# Shaping a minibinder against dTDP-4-dehydrorhamnose 3,5-epimerase

A tryptophan, with its broad indole ring, lies on a strand at our site on dTDP-4-dehydrorhamnose 3,5-epimerase, an enzyme of rhamnose biosynthesis. The site also offers tyrosines, aliphatic side chains and loops bearing charged residues.

The target sequence is: MKFNKTNLKDLFVIQFEPFQDERGHFYRVFCKNELKEINLHGEIVQINQSKTIKKGSIRGMHFQYPPMSEIKMVKCLKGAVYDVAIDIRKGSPTLLHWYGEILSAENLKMMYIPKGFAHGFQTLEKNSELLYSHTEYYSPKHEGGIKYDDPLINIQWPLKIADISKKDKSYELLPNDFNGI

Our starting minibinder has 63 residues: MSILEELEEDKKEIEDDIAALKDEKEKNKDKKLDPMTENYYDAMLEFLEKRLKNVEAEIKKEQ

A model of the two together, with the target as the first chain:
């Protein structure tokens, strides 16, 4: 797999390199040895899958507070999404900057999201499916969120918004003096 | 709704998305964006235009 740097430190876009033959392809989605190149700290402890029915739906922006912060790896299994990560690390020179990438079943990309980032996406196709690998357990007590349209971040969503859950709409706007988590 | 009618609706929706994105790109042509944001419009338009061609091919098969 290839590790492409972004303008946000430690945020990577992983490009898979499948082995192909007449039957299809094969590639490793997770390899601890290959991930040593980007200094993965921690173990995968949860793998989750989602299906989002509508095109243009938004999920996010989600994170967990320390000490339950996580590394998250996001891969599209079916359809496509615009996957977005927001830098919310204390002391980051890129605090509140965001990065977006098209993840699709066909482009074989995975976003590697380090600790101290919030994550969300907009579906680009109906019936899109994502696979999530996590280095920390879900902890409702440490759960946090950022509003998808927070003006301090100003994410550029590519499509008309189809729906957003009540929970994801309920996040408060960040204070102007927000300094990270 | 028939398969053809669903495909025609999908086509129209993609065409509207492309038009809106092109309009947004034109409104922002004079702004300096960071390198990752500068690739955004081209990557998204390429994705949408490919999907449009796929839907058009599906429509042709249904006719």
């Amino acid at each position: 797999m290839k590790f492409n740097k972004t303008n946000l430190k430690d945020l990577f876009v992983i490009q898979f390199e499948p082995f192909q033959d007449e039957r299809g392809h094969f590639y490793r989605v997770f390899c601890k040895n290959e991930l040593k190149e980007i200094n993965l700290h921690g173990e995968i402890v949860q793998i989750n899958q989602s299906k989002t029915i509508k095109k243009g739906s938004i999920r996010g922006m989600h994170f967990q507070y320390p000490p339950m912060s996580e590394i998250k790896m996001v891969k599209c299994l079916k359809g496509a999404v615009y996957d977005v990560a927001i830098d919310i690390r204390k002391g980051s020179p890129t605090l509140l900057h965001w990065y977006g990438e098209i993840l699709s079943a066909e482009n074989l990309k995975m976003m590697y999201i380090p600790k101290g980032f919030a994550h969300g996406f907009q579906t680009l196709e109906k019936n899109s499916e994502l696979l999530y690998s996590h280095t920390e357990y879900y902890s409702p007590k440490h759960e946090g969120g950022i509003k998808y349209d927070d003006p301090l971040i100003n994410i550029q969503w590519p499509l008309k918004i189809a729906d957003i859950s009540k929970k994801d709409k309920s996040y408060e706007l960040l204070p102007n003096d927000f300094n990270g988590i | 709704m028939s398969i053809l009618e669903e495909l025609e609706e999908d086509k129209k929706e993609i065409e509207d998305d492309i038009a809106a994105l092109k309009d947004e790109k034109e409104k922002n042509k004079d702004k300096k964006l960071d390198p990752m944001t500068e690739n955004y419009y081209d990557a998204m338009l390429e994705f949408l235009e490919k999907r449009l061609k796929n839907v058009e091919a599906e429509i042709k098969k249904e006719q």

Every structure here is predicted, and every change in binding is a computer model's judgment of such a structure, with nothing measured.

The binder presents two helices joined by a loop. Each variant is made from the best design so far, which we call the template, and is compared with it.

## 1. Position 44

The binder's Met44, on the second helix, rests against the target's Tyr82, Ile102, Leu124 and Pro158. Does phenylalanine in place of Met44 leave binding unchanged?

No, predicted binding goes down. The ring keeps the target's Ile102, Leu124 and Pro158 and reaches Leu159, but loses Tyr82. A bulky, rigid ring probably fits this hydrophobic patch less well than a flexible chain. We keep methionine.

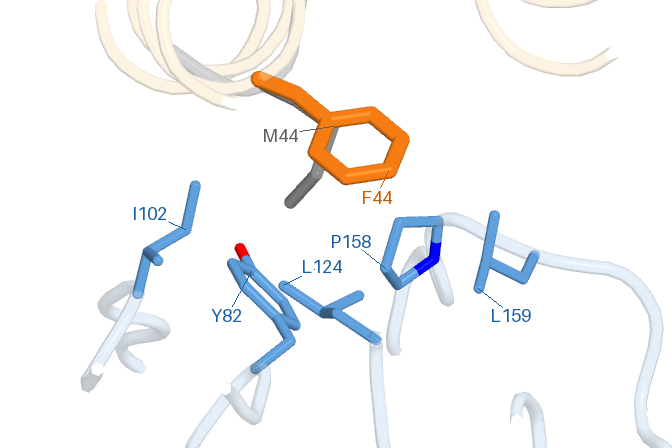
Phenylalanine (orange) in place of Met44 (gray), with the target's Tyr82, Ile102, Leu124, Pro158 and Leu159 in blue. In every panel, a dashed line is a polar contact in that particular model; the text counts only contacts that most of the models share.

## 2. Positions 10 and 34

On the binder's first helix, Asp10 forms a salt bridge with the target's Lys126, while Asp34, in the binder's loop, has no lasting partner. Would you call tryptophan in place of Asp10, together with tyrosine in place of Asp34, a gain or a loss?

Seemingly neither; the prediction is a wash. Trp10 gives up the salt bridge and only grazes the target's Glu125, while Tyr34 lies against the target's Gln156 and hydrogen-bonds to it. The effects may cancel, or both may be small. The template stands.

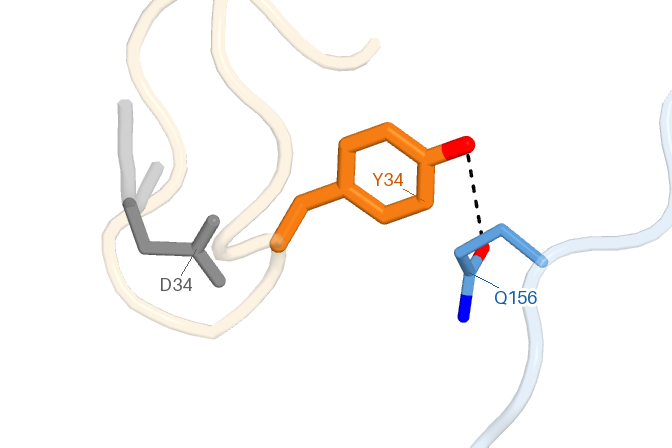
Tyrosine in place of Asp34 near the target's Gln156, with the old binder laid onto the new pose.

## 3. Position 37

Thr37, in the binder's loop, makes no consistent contact with the target. What does asparagine in place of Thr37 do to the strength of the complex?

It strengthens it, the model predicts. Asn37 settles against the target's Trp98, and the binder's neighboring Met36 picks up the target's Leu8. Asparagine carries its polar group farther from the backbone and lacks threonine's beta branch, which may let the loop meet the target's strand more closely. This variant becomes the template.

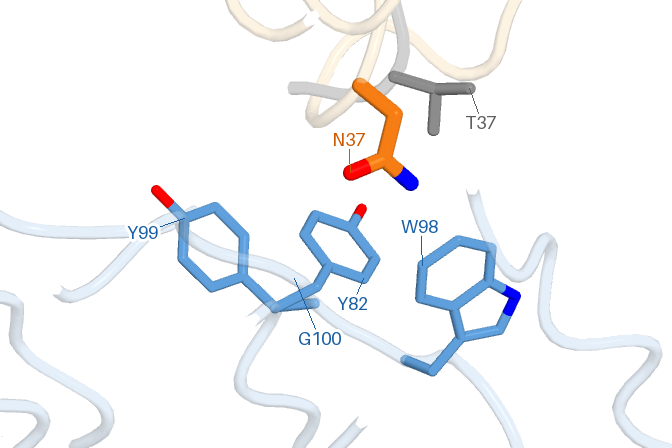
Asparagine in place of Thr37, with the target's Tyr82, Trp98, Tyr99 and Gly100.

## 4. Position 47

Phe47, on the binder's second helix, covers the target's Ala80, Ile102, Leu124 and Glu125. Say we put valine in place of Phe47. Gain, loss, or no real change?

A large predicted loss. The model can no longer place the binder with confidence, so we have no new contacts to read. Valine is hydrophobic too, but presumably too short to span the surface under the ring. Phenylalanine stays.

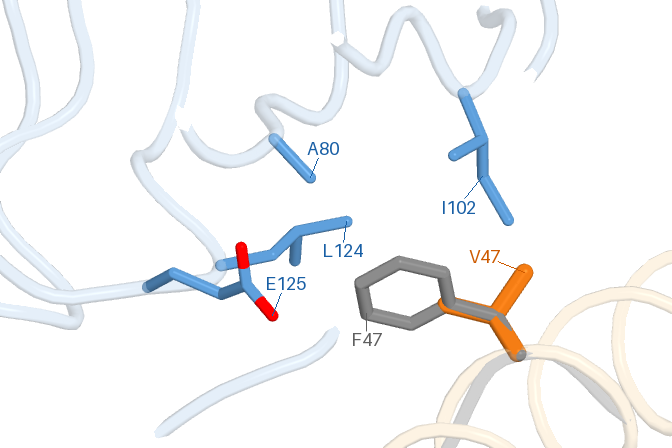
Valine in place of Phe47, laid onto the earlier design's pose, with the target's Ala80, Ile102, Leu124 and Glu125.

## 5. Position 44

Return to the binder's Met44, lying on the target's Tyr82, Ile102, Leu124 and Pro158. Does serine in place of Met44 weaken or strengthen the association?

It does neither, by the model's estimate. Ser44 merely brushes the target's Ile102 and Pro158, while the binder's Tyr40 gains a hydrogen bond to the backbone of the target's Trp157. That bond may offset the lost packing, or this position may simply tolerate a small residue better than a bulky one. The template keeps Met44.

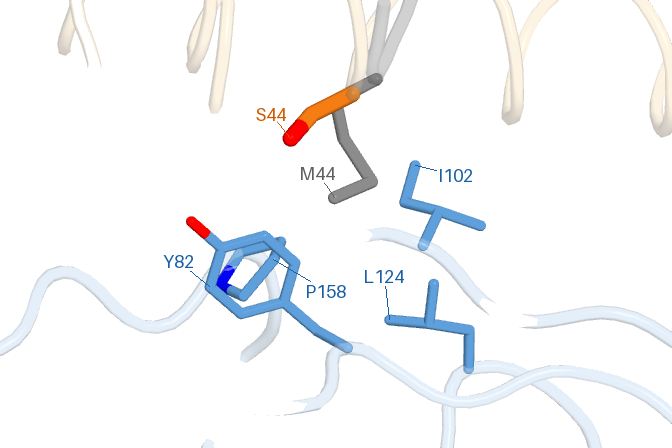
Serine in place of Met44, with the target's Tyr82, Ile102, Leu124 and Pro158.

## 6. Position 40

Tyr40, on the binder's second helix, leans on the target's Tyr82, Gln156 and Pro158. Does glutamine in place of Tyr40 leave binding unchanged?

Yes, predicted binding is about the same. Gln40 still meets the target's Tyr82 and hydrogen-bonds to the backbone of its Gly100. Meanwhile the binder's Glu24 and Tyr41 lose their hydrogen bonds to the target's Gln156, and the binder's Met36 leaves the target's Leu8. The contacts do not readily explain why these losses cost so little. We retain tyrosine.

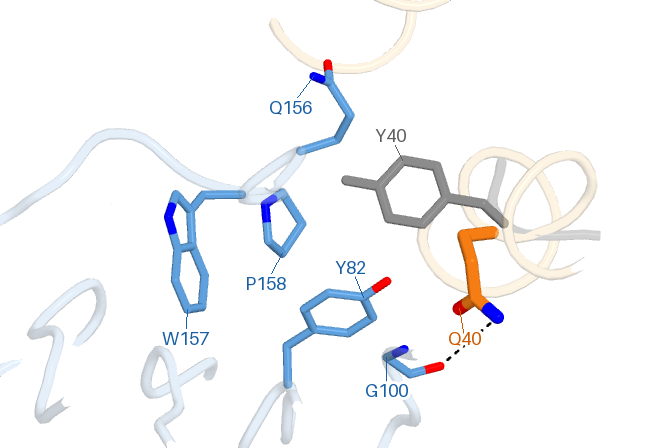
Glutamine in place of Tyr40, with the target's Tyr82, Gly100, Gln156, Trp157 and Pro158.

## 7. Position 14

Ile14, on the binder's first helix, only just reaches the target's Lys55. In your view, is methionine in place of Ile14 a gain or a loss?

Apparently neither, as computed. Met14 makes the same glancing contact, so the position is probably too peripheral for this exchange of hydrophobic side chains to matter. The template is unchanged.

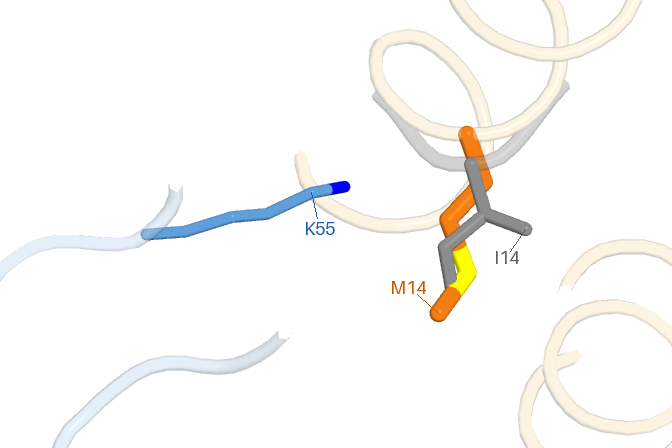
Methionine in place of Ile14, beside the target's Lys55.

## 8. Positions 24 and 36

Glu24, on the binder's first helix, hydrogen-bonds to the target's Gln156, and the binder's loop residue Met36 lies across the target's Thr6, Asn7, Leu8 and Tyr99. What do asparagine in place of Glu24 and threonine in place of Met36 do to the complex?

Together they are predicted to strengthen it. Asn24 has no regular partner in this model, and Thr36 keeps only the target's Tyr99, but the binder's Tyr40 gains a hydrogen bond to the backbone of the target's Gln156. Shorter side chains may let the binder seat better, though we cannot credit either replacement alone. Both enter the template.

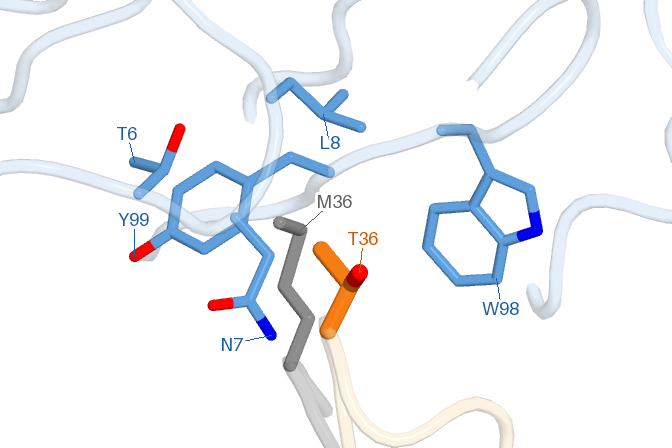
Threonine in place of Met36, with the target's Thr6, Asn7, Leu8, Trp98 and Tyr99.

## 9. Position 47

In the new template, Phe47 still sits on the target's Ala80, Ile102, Leu124 and Glu125. Suppose we build in serine in place of Phe47. Gain, loss, or no real change?

A loss in predicted binding, and a large one. No reliable bound arrangement emerges. Small, polar serine fares like small, nonpolar valine, which suggests that the size and flat face of the ring are what count. We keep Phe47.

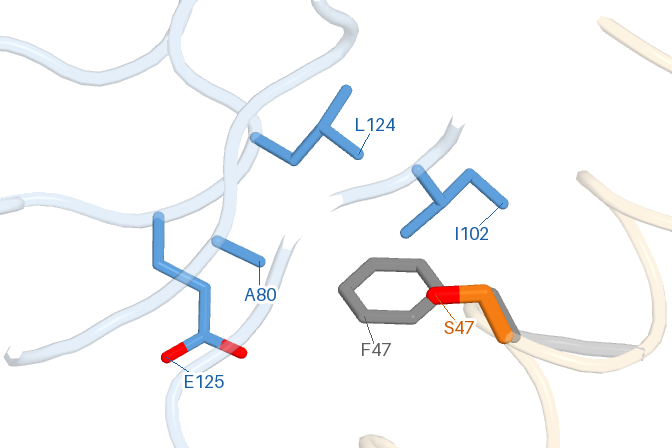
Serine in place of Phe47, with the target's Ala80, Ile102, Leu124 and Glu125.

## 10. Position 34

The binder's Asp34 now skims the target's His97. Does proline in place of Asp34 weaken or strengthen the association?

Neither, in the prediction. Pro34 lightly touches the target's Trp98, and the binder's Thr36 gains a hydrogen bond to that tryptophan's backbone. Proline restricts the shapes a loop can take, and this loop seems to accept the restriction without profiting. The template stays as it is.

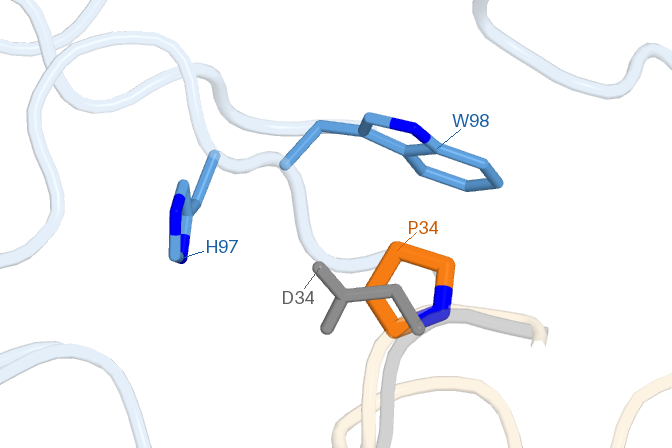
Proline in place of Asp34, with the target's His97 and Trp98.

## 11. Position 34

Stay with the binder's Asp34 and its faint contact with the target's His97. Does serine in place of Asp34 leave binding unchanged?

Yes, computed binding is essentially unchanged. Ser34 finds no steady partner. Since aspartate, proline and serine perform alike, this side chain probably contributes little in this template. Aspartate remains.

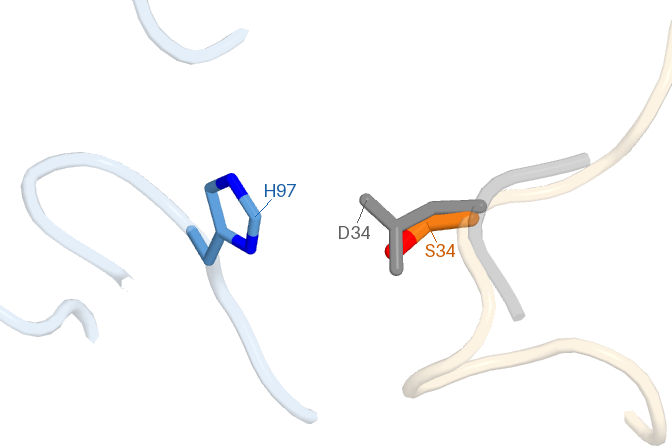
Serine in place of Asp34, near the target's His97.

## 12. Position 10

The binder's Asp10 pairs its negative charge with the target's Lys126. Would you judge tyrosine in place of Asp10 a gain or a loss?

Seemingly a wash, according to the model. The salt bridge goes, and Tyr10 only grazes the target's Lys55 and Glu125. The binder's Thr36 trades its contact with the target's Tyr99 for a hydrogen bond to the target's backbone at Trp98. Salt bridges exposed to water often add little, which may be the case here. We keep Asp10.

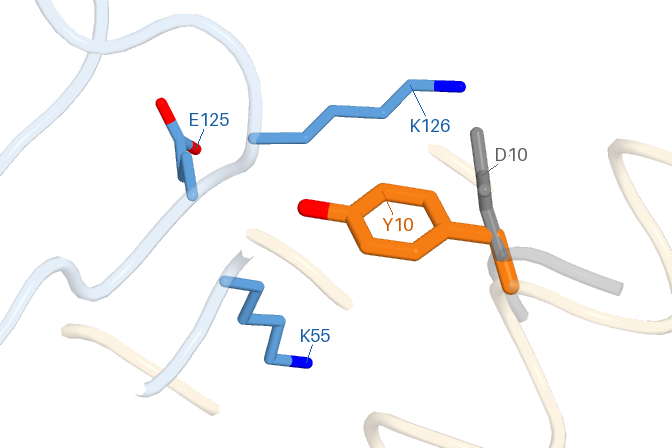
Tyrosine in place of Asp10, with the target's Lys55, Glu125 and Lys126.

## 13. Position 6

Glu6, early in the binder's first helix, has no persistent contact with the target in this template. What does aspartate in place of Glu6 do to the strength of the complex?

Nothing notable is predicted. Asp6 also lacks a partner, and shortening an unengaged side chain while keeping its charge presumably changes little for the target. Glutamate stays.

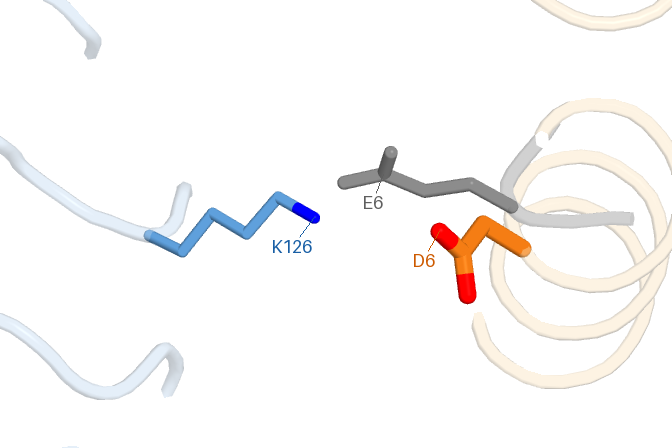
Aspartate in place of Glu6, with the target's Lys126.

## 14. Positions 44 and 47

The binder's Met44 and Phe47 share the target's Ile102 and Leu124. The methionine also touches the target's Tyr82 and Pro158, and the phenylalanine its Ala80 and Glu125. Say we engineer isoleucine in place of both Met44 and Phe47. Gain, loss, or no real change?

A large loss in modelled binding, with no trustworthy placement of the binder. Removing the ring could well be enough, given the valine and serine variants at position 47, but we cannot separate out the effect of Ile44. Neither replacement is carried forward.

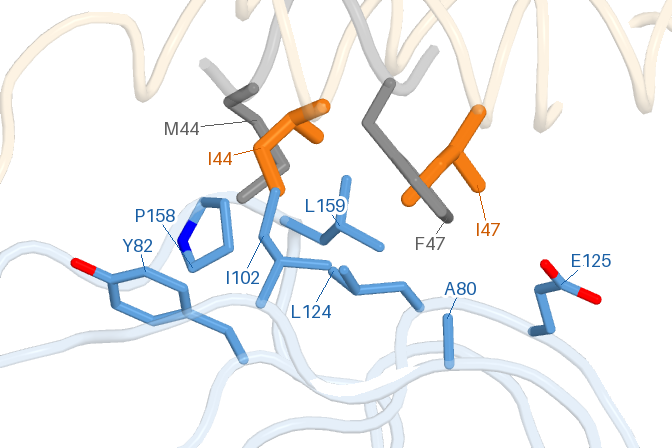
Isoleucine in place of both Met44 and Phe47, with the target's Ala80, Tyr82, Ile102, Leu124, Glu125, Pro158 and Leu159.

## 15. Position 37

In the current template, Asn37 rests on the target's Trp98 and hydrogen-bonds to the target's backbone at Trp98 and Gly100. Does valine in place of Asn37 weaken or strengthen the association?

It weakens the predicted association. Val37 holds no steady contact, just as threonine held none. An amide can both donate and accept hydrogen bonds, which likely suits this stretch of backbone better than either short, beta-branched side chain does. Asparagine stays.

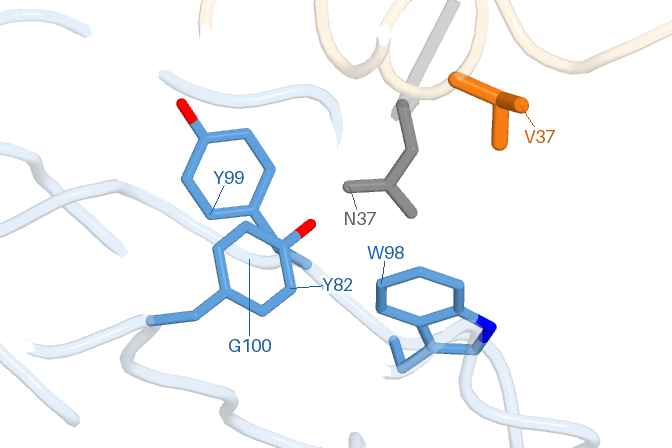
Valine in place of Asn37, with the target's Tyr82, Trp98, Tyr99 and Gly100.

## 16. Position 10

Consider again the salt bridge from the binder's Asp10 to the target's Lys126. Does glutamate in place of Asp10 leave binding unchanged?

Yes, the prediction hardly moves. Glu10 keeps the charge but makes no lasting contact, which supports the inference that this bridge is dispensable. The template holds.

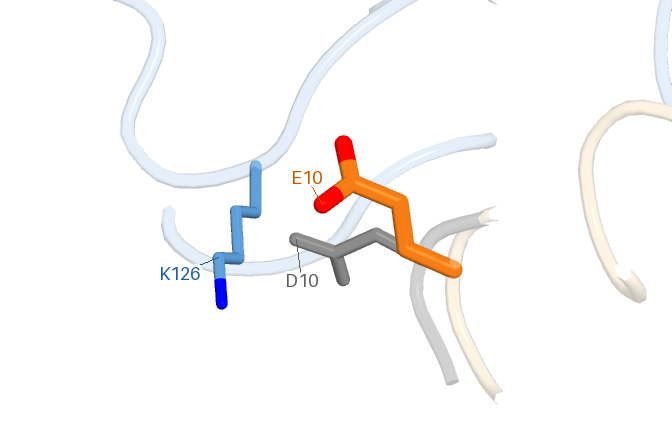
Glutamate in place of Asp10, with the target's Lys126.

## 17. Position 36

Thr36, in the binder's loop, sits against the target's Tyr99. Would you kindly tell me whether glycine in place of Thr36 is a gain or a loss?

Seemingly a gain in predicted binding. Gly36 itself only brushes the target's Asn7 and Tyr99. However, the binder's Asp34 now lies against the target's Trp98, and the backbone of the binder's Pro35 hydrogen-bonds to the target's Asn7. With no side chain and more backbone freedom, glycine probably lets its neighbors draw closer. This variant becomes the template.

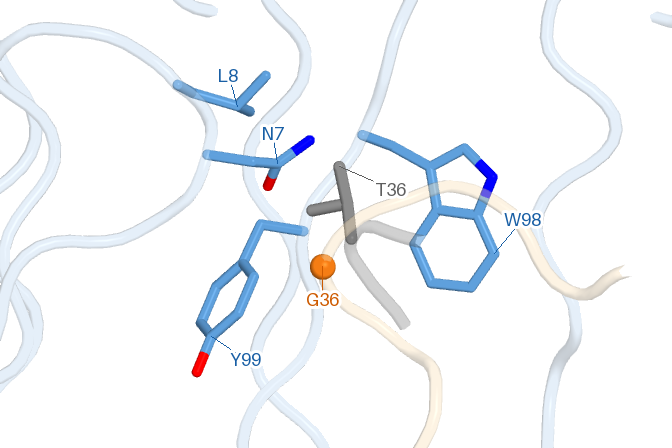
Glycine in place of Thr36, with the target's Asn7, Leu8, Trp98 and Tyr99.

## What does this target want from a binder?

The best design of the series is: MSILEELEEDKKEIEDDIAALKDNKEKNKDKKLDPGNENYYDAMLEFLEKRLKNVEAEIKKEQ

It carries asparagine in place of Glu24, glycine in place of Met36 and asparagine in place of Thr37. Its predicted binding is far better than that of the starting design, and its interface is modelled with confidence.

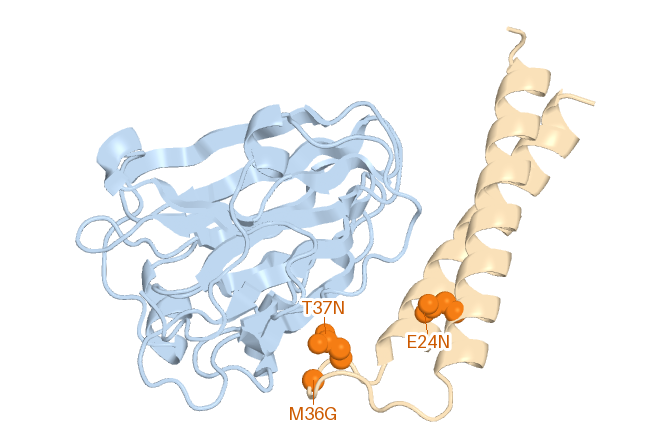
The whole final complex, with the target in pale blue, the binder in pale orange and the side chains that differ from the start as orange spheres.

Above all, the predictions favor phenylalanine at binder position 47, over the target's Ala80, Ile102, Leu124 and Glu125. One helical turn away, position 44 accepts flexible methionine or small serine. In the binder's loop, they favor asparagine at 37, whose amide can meet the target's backbone at Trp98 and Gly100, with glycine beside it at 36.

Polar contacts surround these positions in the final model. The binder's Asn24, Tyr40 and Tyr41 hydrogen-bond to the target's Gln156, although glutamine serves about as well at 40 and Asn24 is never tested alone. The binder's Asp17 pairs with the target's Lys55, and its Arg51 with the target's Glu106 and Glu125, but no variant tests those bridges. The binder's Glu6 and Asp10 both reach the target's Lys126, yet replacements there, as at 14 and 34, make little predicted difference.

What should we avoid? The predictions argue against a small or aliphatic residue at binder position 47, a bulky ring at 44, and a short, beta-branched side chain at 37.